Antibody Fv variants against a coil-containing protein from an unclassified Caudoviricetes virus

Target sequence: MNNPIYDLDELSITWQRIVSCSKGELSNALYKGVTDKLSSNMVKYLEGYEYDIDELSKSYQRIASVSGSDHKLSKLLLSKISEQL

Starting Fv, with heavy (H:) and light (L:) chains each numbered sequentially: VH: EVQLQESGPSLVKPSQTLSLTCSVTGDSNILSIYSWIRKFPGNKLEYMGYISYFGSIFYHPSLKSRISITRDTSKNQYYLQLNSVTTEDTATYYCARGLLKYWGQGTSVTVSS VL: DIVLTQSPATLSVTPGDSVSLSCRASQSVSNRLHWYQQKSHESPRLLIKYISKRESGIPSRFSGSGSGTDFTLSINSVETEDFGMYFCQQSQSLQKTFGGGTKLEIK

Co-folded model of the target and the binder:
Amino acid sequence: MNNPIYDLDELSITWQRIVSCSKGELSNALYKGVTDKLSSNMVKYLEGYEYDIDELSKSYQRIASVSGSDHKLSKLLLSKISEQL
Amino acid sequence: EVQLQESGPSLVKPSQTLSLTCSVTGDSNILSIYSWIRKFPGNKLEYMGYISYFGSIFYHPSLKSRISITRDTSKNQYYLQLNSVTTEDTATYYCARGLLKYWGQGTSVTVSS
Amino acid sequence: DIVLTQSPATLSVTPGDSVSLSCRASQSVSNRLHWYQQKSHESPRLLIKYISKRESGIPSRFSGSGSGTDFTLSINSVETEDFGMYFCQQSQSLQKTFGGGTKLEIK
């Protein structure tokens, strides 16, 4: 049965693509607006919904690979993984 | 180790606002949510809602018109306001963290004239 | 609302008995089903998370099983400190819900 929860896999892939995008193709304001919105949505859903540990792990790898392990999304994903272990 | 403690009045009159505080101590700056849960007479538990460190909020739909959950991160305190209370709001109120693993000891609130 | 129905409401046993407590969900909660114990004058204590994962410090006589909509908490050889209330709880939805509880009492 399809879950109405926002797809974390899709969100993390989108984050990875936008952060990896050439900055010369987006204005600073547009880049900040898109990443802030995407970040806000991911935080909201990670805090409210439960995701399988495999999905959390994949999302962590995607976020950390482009934004580093110290990024707030990386830390939140690790926290959610730790809660399930 | 994290510890949570609820505080506030034990008696509130109908139509008034119930205000409770959850004080959080312990050295674990975990990016977590903080929830309010109440237990009615008769052992029925109701999840009231949460607030996150980042300020995102969820409220139980039946309470949405009357409930407010807020925080002061500098004091590591989380607050519950429940407006327009009735005797049906008489319960033991708990705050909890994360996947409801860490609970406060609870505070008993009676709504009575 | 996802309704969790626990049965029986009360279970009277002698220490040493083995028991099973049932929790049934009104719709699938996947593996997001957790069990709590609450003794008189105490706050709830998480026993089992995600159907079958025992929390640190929980005795091995407690175990959980089930899937989807039907879940069971088992206590092998009940001890005197085990008497009290037991609740299931689902975290599949934002609106977390608890079952009505099973009271485990001495016969």

All structures here are models, and whether a mutation strengthens, weakens or maintains binding is computed, not measured.

H:S32F, in CDR-H1, underperforms the starting design in silico. It replaces a small hydroxyl side chain with an aromatic ring, but neither version settles reliably on the target, so no contact can be blamed. The starting sequence remains the working design.

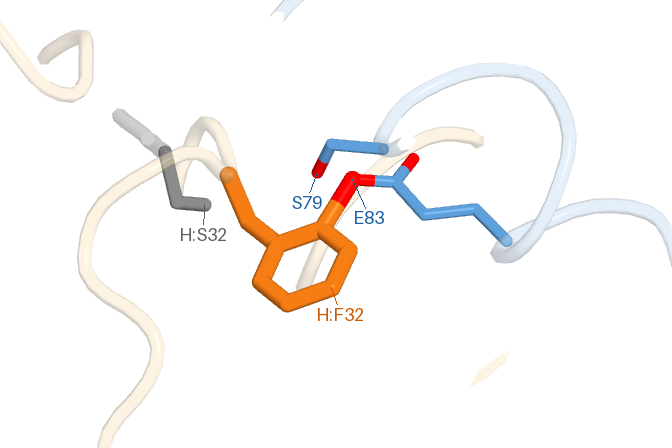
H:S32F near target S79 and E83, with the old side chain in gray, the new one in orange and target residues in blue. These views use one predicted model apiece and draw its polar contacts as dashes; the description keeps to bonds found in a majority of the models.

L:S91Y, in CDR-L3, gives a predicted loss. Tyrosine keeps a hydroxyl but carries it on a much larger side chain. The binding mode is still uncertain, leaving the cause open.

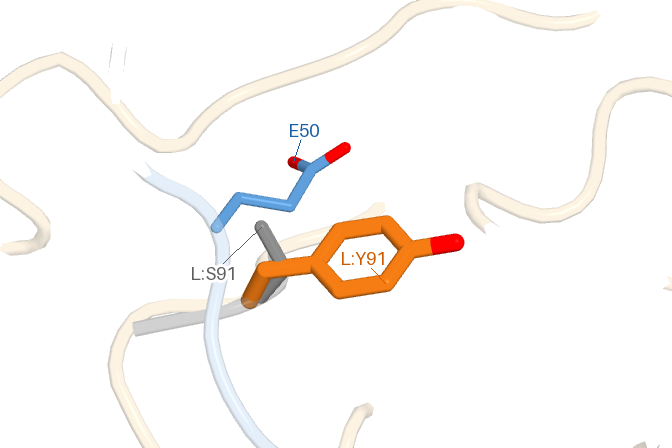
L:S91Y near target E50, with the old binder overlaid on the new pose.

With H:Y50N, in CDR-H2, predicted affinity falls. A broad aromatic surface gives way to a short polar amide, though without a dependable placement we cannot say what either touches.

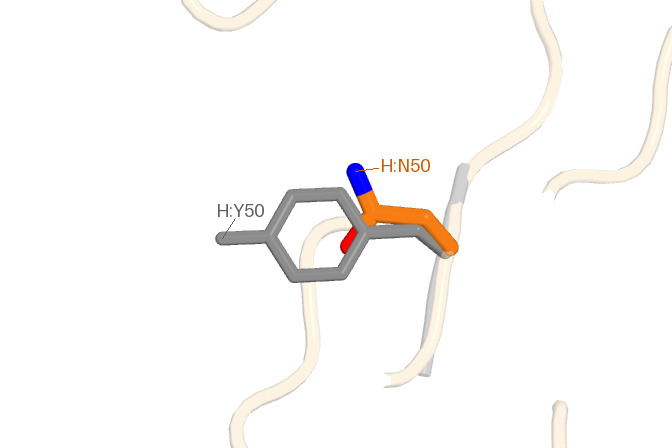
H:Y50N, with the old binder overlaid on the new pose and no target residue near enough to draw.

The pair H:I30H/L:L94Y also underperforms in silico. Aliphatic residues in CDR-H1 and CDR-L3 both become more polar rings. The complex remains poorly defined, and the two effects cannot be separated.

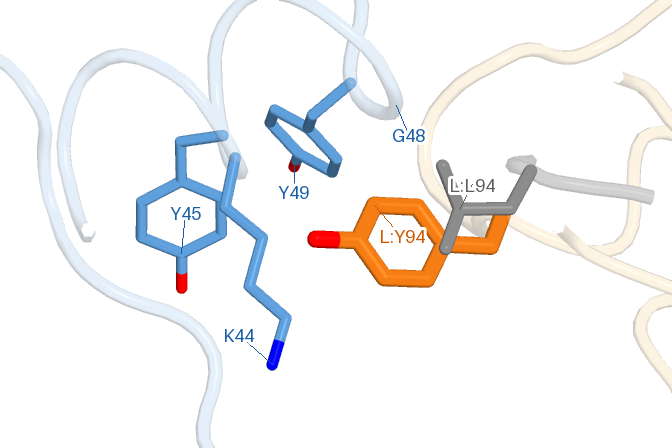
L:L94Y near target K44, Y45, G48 and Y49.

H:S52D/H:L99D brings a predicted loss. It adds negative charge to CDR-H2 and CDR-H3, which could be unwelcome on a target rich in acidic residues, but there is no trustworthy geometry to check that against. The working design is still the starting one.

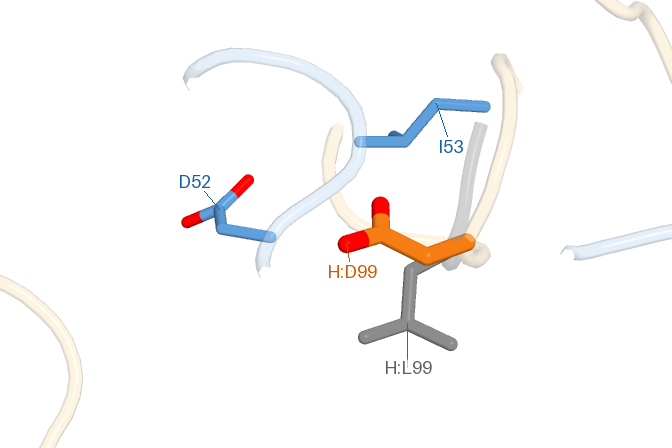
H:L99D near target D52 and I53, with the old binder overlaid on the new pose.

With H:S56N, in CDR-H2, the modelled interface improves. The Fv, previously without a settled orientation, now takes up a defined one, in which H:N56 lies against target K44 and hydrogen-bonds to E47 on the same helix. Asparagine reaches farther than serine and offers a neutral amide donor to the carboxylate, which plausibly helps anchor the loop. This variant becomes the working design.

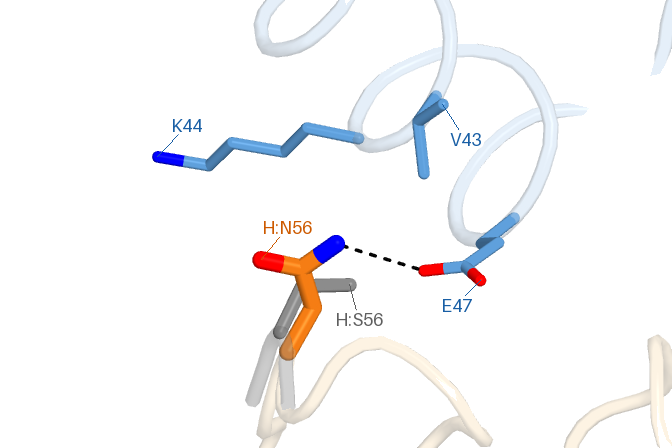
H:S56N beside target V43, K44 and E47.

H:L31F/H:N56F produces a large predicted loss. In the working design, H:L31 of CDR-H1 rests on target K75 and L76, while H:N56 engages K44 and E47. With phenylalanine at both positions, the defined binding mode disappears. A ring at H:56 cannot replace the hydrogen bond, and one at H:31 may crowd the helix, but their shares of the loss are unknown.

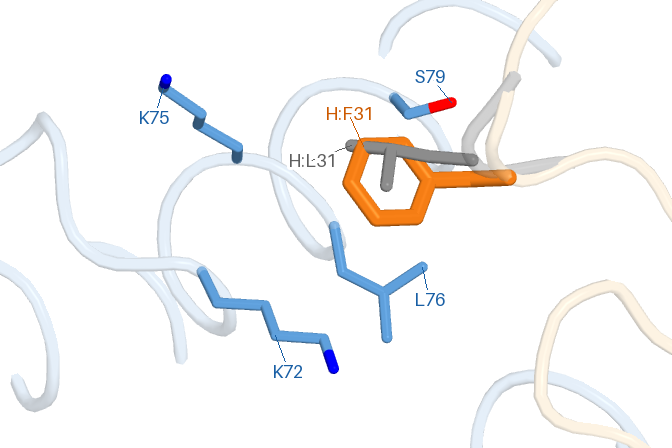
H:L31F beside target K72, K75, L76 and S79.

On its own, H:N56L makes predicted affinity fall sharply, and the Fv again has no reliable placement. Leucine is close to asparagine in size and could in principle lie along target K44, but it has no donor for E47. That points to the amide's polarity as the useful feature, and shows that one change at H:56 is enough to undo the modelled complex.

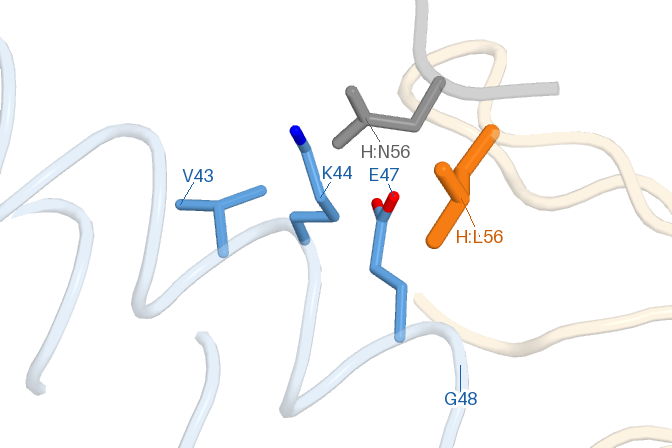
H:N56L beside target V43, K44, E47 and G48.

H:F54Y/H:L99I outperforms the working design in silico. In CDR-H2, H:Y54 sits against target V43 and K72 just as the phenylalanine did. In CDR-H3, H:L99 only grazed E50 and E83, whereas the branched H:I99 packs against E50 and Q84.

The light chain's contacts shift too. L:N31 gains a hydrogen bond to target D52, L:R32 a salt bridge to E55, and L:H34 a hydrogen bond to E50, while hydrogen bonds from L:K49 to the E83 backbone and from L:Y50 to E50 are lost. CDR-L1 thus appears better seated on this acidic stretch, although this comparison cannot assign the gain to either mutation. Both are carried forward.

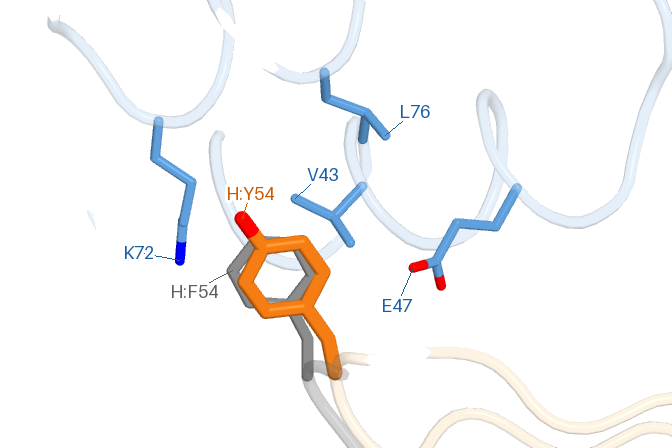
H:F54Y beside target V43, E47, K72 and L76.

The modelled interface deteriorates badly with H:N56D. Aspartate has nearly the shape of asparagine, yet the defined arrangement that included contacts with target K44 and E47 is lost. It presumably sets a carboxylate against E47 where there was a donor, and the nearby lysine does not seem to compensate. As with leucine, similar size is not enough.

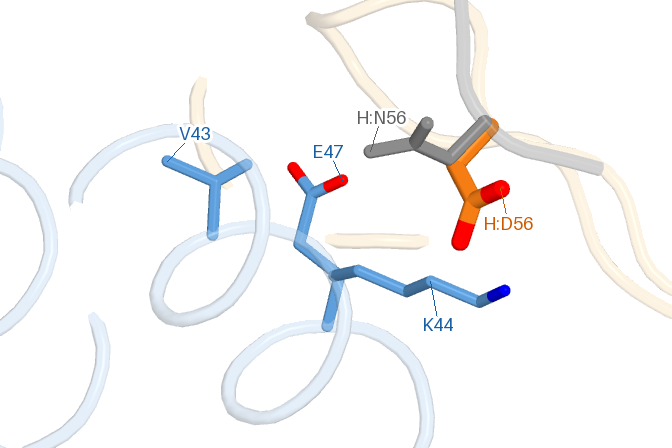
H:N56D beside target V43, K44 and E47.

H:Y50I is another large predicted loss. H:Y50 lies over target G48, and with isoleucine the Fv no longer docks convincingly. Glycine leaves the backbone exposed, a surface that a flat ring may cover better than a shorter side chain can. The earlier result with asparagine fits that reading.

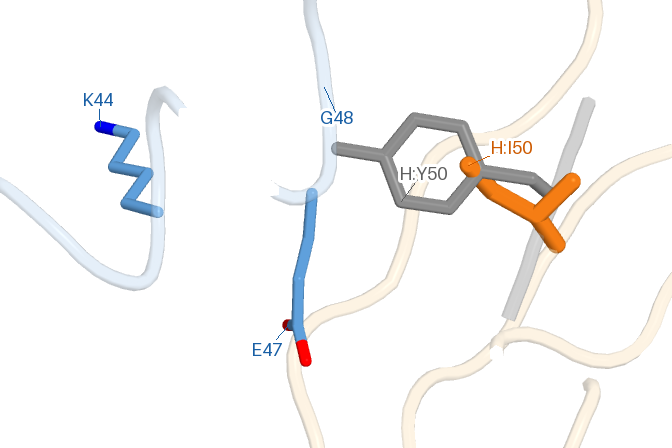
H:Y50I near target K44, E47 and G48.

L:S91K leaves predicted affinity essentially unchanged. The serine touches target E50 and hydrogen-bonds to it; the lysine keeps the contact and forms a salt bridge instead. Around it, L:R32 gains a salt bridge to D52, L:Y50 trades its packing and backbone hydrogen bond at Y51 for a hydrogen bond to E50, and H:I99 loses E50 while picking up E83. The new charge pairs may simply be offset by the cost of accommodating a long side chain. The working design keeps its serine.

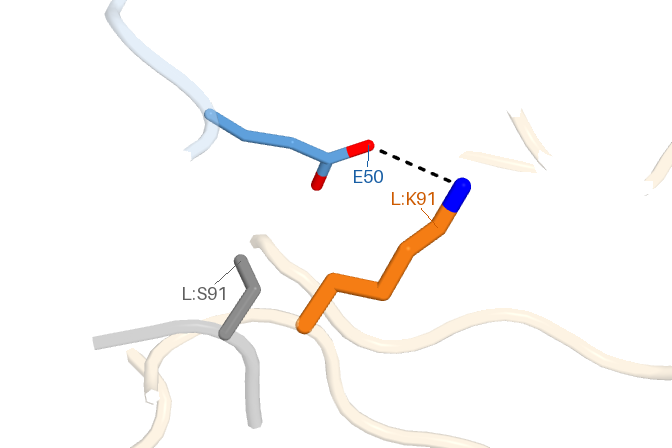
L:S91K beside target E50.

Reverting one earlier mutation, H:Y54F, underperforms by a wide margin in silico. Either ring packs against target V43 and K72, so these contacts do not explain the difference. Since only the hydroxyl is removed, it evidently matters to the prediction when H:I99 is present, even with no identified hydrogen-bond partner on the target. H:Y54 stays.

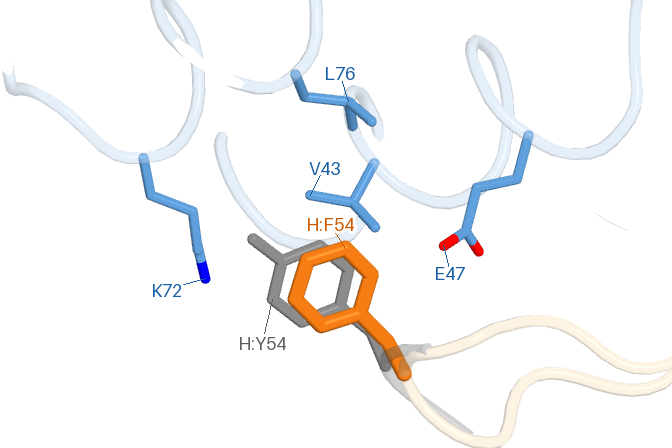
H:Y54F beside target V43, E47, K72 and L76.

For H:I33Y/L:H34R, predicted affinity falls. H:Y33, in CDR-H1, lies against target E47 as the isoleucine did, and L:R34, in CDR-L1, turns the histidine's hydrogen bond with E50 into a salt bridge. H:Y54 gains contact with L76, but H:I99 loses its packing on E50 and L:N31 its hydrogen bond to D52. The two larger side chains may displace their neighbours, though neither can be singled out. Once again, a salt bridge to E50 comes with no net benefit.

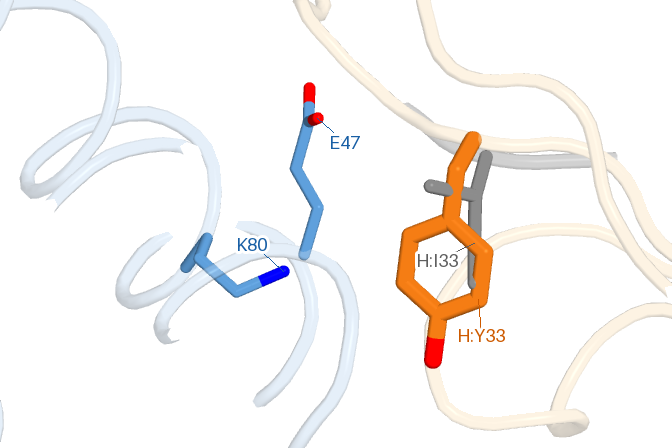
H:I33Y near target E47 and K80.

With H:S52D alone, the modelled interface deteriorates severely. H:S52 sits against target E47 and hydrogen-bonds to it, and the aspartate variant has no dependable binding mode. The likely reason echoes H:N56D: a donor becomes a negative charge next to the same glutamate. This may also have contributed to the loss with H:S52D/H:L99D.

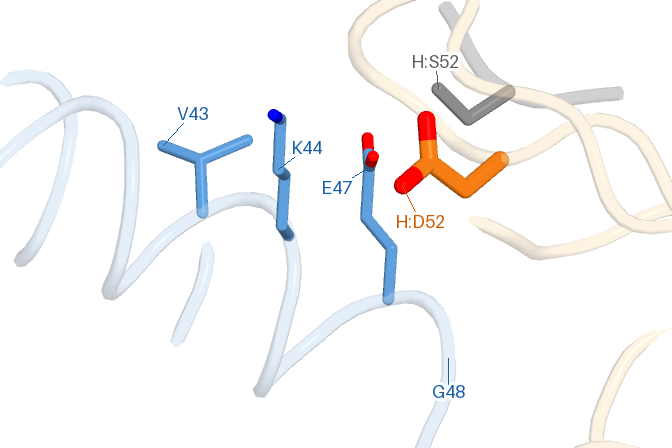
H:S52D beside target V43, K44, E47 and G48, with the variant overlaid on the earlier design's pose.

L:S91A yields a predicted gain and becomes the working design. Alanine gives up the serine's hydrogen bond to target E50 but still packs against it, so the contacts alone do not account for the improvement. Perhaps E50, which also accepts a hydrogen bond from L:H34, is better served by a small nonpolar neighbour here. That would agree with lysine bringing no gain and tyrosine a loss.

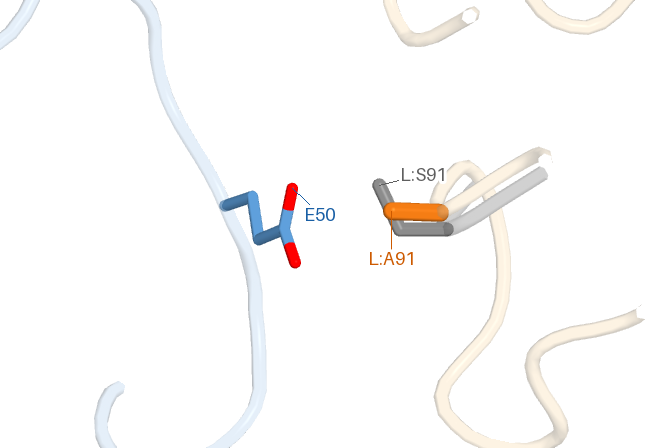
L:S91A beside target E50.

The best design overall carries H:F54Y/H:S56N/H:L99I/L:S91A. It far outperforms the starting Fv in silico, although its interface is modelled with only moderate confidence.

Final sequence: VH: EVQLQESGPSLVKPSQTLSLTCSVTGDSNILSIYSWIRKFPGNKLEYMGYISYYGNIFYHPSLKSRISITRDTSKNQYYLQLNSVTTEDTATYYCARGILKYWGQGTSVTVSS VL: DIVLTQSPATLSVTPGDSVSLSCRASQSVSNRLHWYQQKSHESPRLLIKYISKRESGIPSRFSGSGSGTDFTLSINSVETEDFGMYFCQQAQSLQKTFGGGTKLEIK

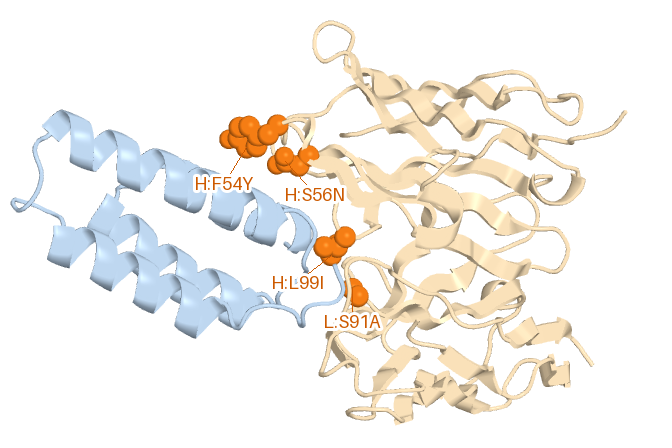
The whole final complex, with the target in pale blue, the binder in pale orange and side chains that differ from the start as orange spheres.

Against this target, the predictions most clearly favor a particular CDR-H2 around the helix bearing V43, K44 and E47. They call for neutral hydrogen-bond donors to E47 at H:S52 and H:N56, a tyrosine at H:50 over G48, and a tyrosine with its hydroxyl at H:54, which in the final model packs against V43 and E47.

At the target's acidic loop, the preferred arrangement surrounds E50 with compact nonpolar side chains at H:I99 and L:A91 and a hydrogen bond from L:H34. L:N31 bonds to D52, L:R32 pairs with E55 just beyond the loop, L:Y50 engages Y51, D52 and Q84, and L:L94 covers G48 and Y49. On the C-terminal helix, H:L31 packs against K75, L76 and S79, while H:N29 and H:S32 hydrogen-bond to E83. Most of these supporting positions were never varied alone, so their requirements are less certain.

The predictions argue against acidic residues facing E47, hydrophobic replacements at H:56, loss of either the H:50 or H:54 tyrosine, and bulky rings at H:32 or L:91. Longer basic side chains at E50 bring no predicted advantage in the variants tried, even when the salt bridge forms.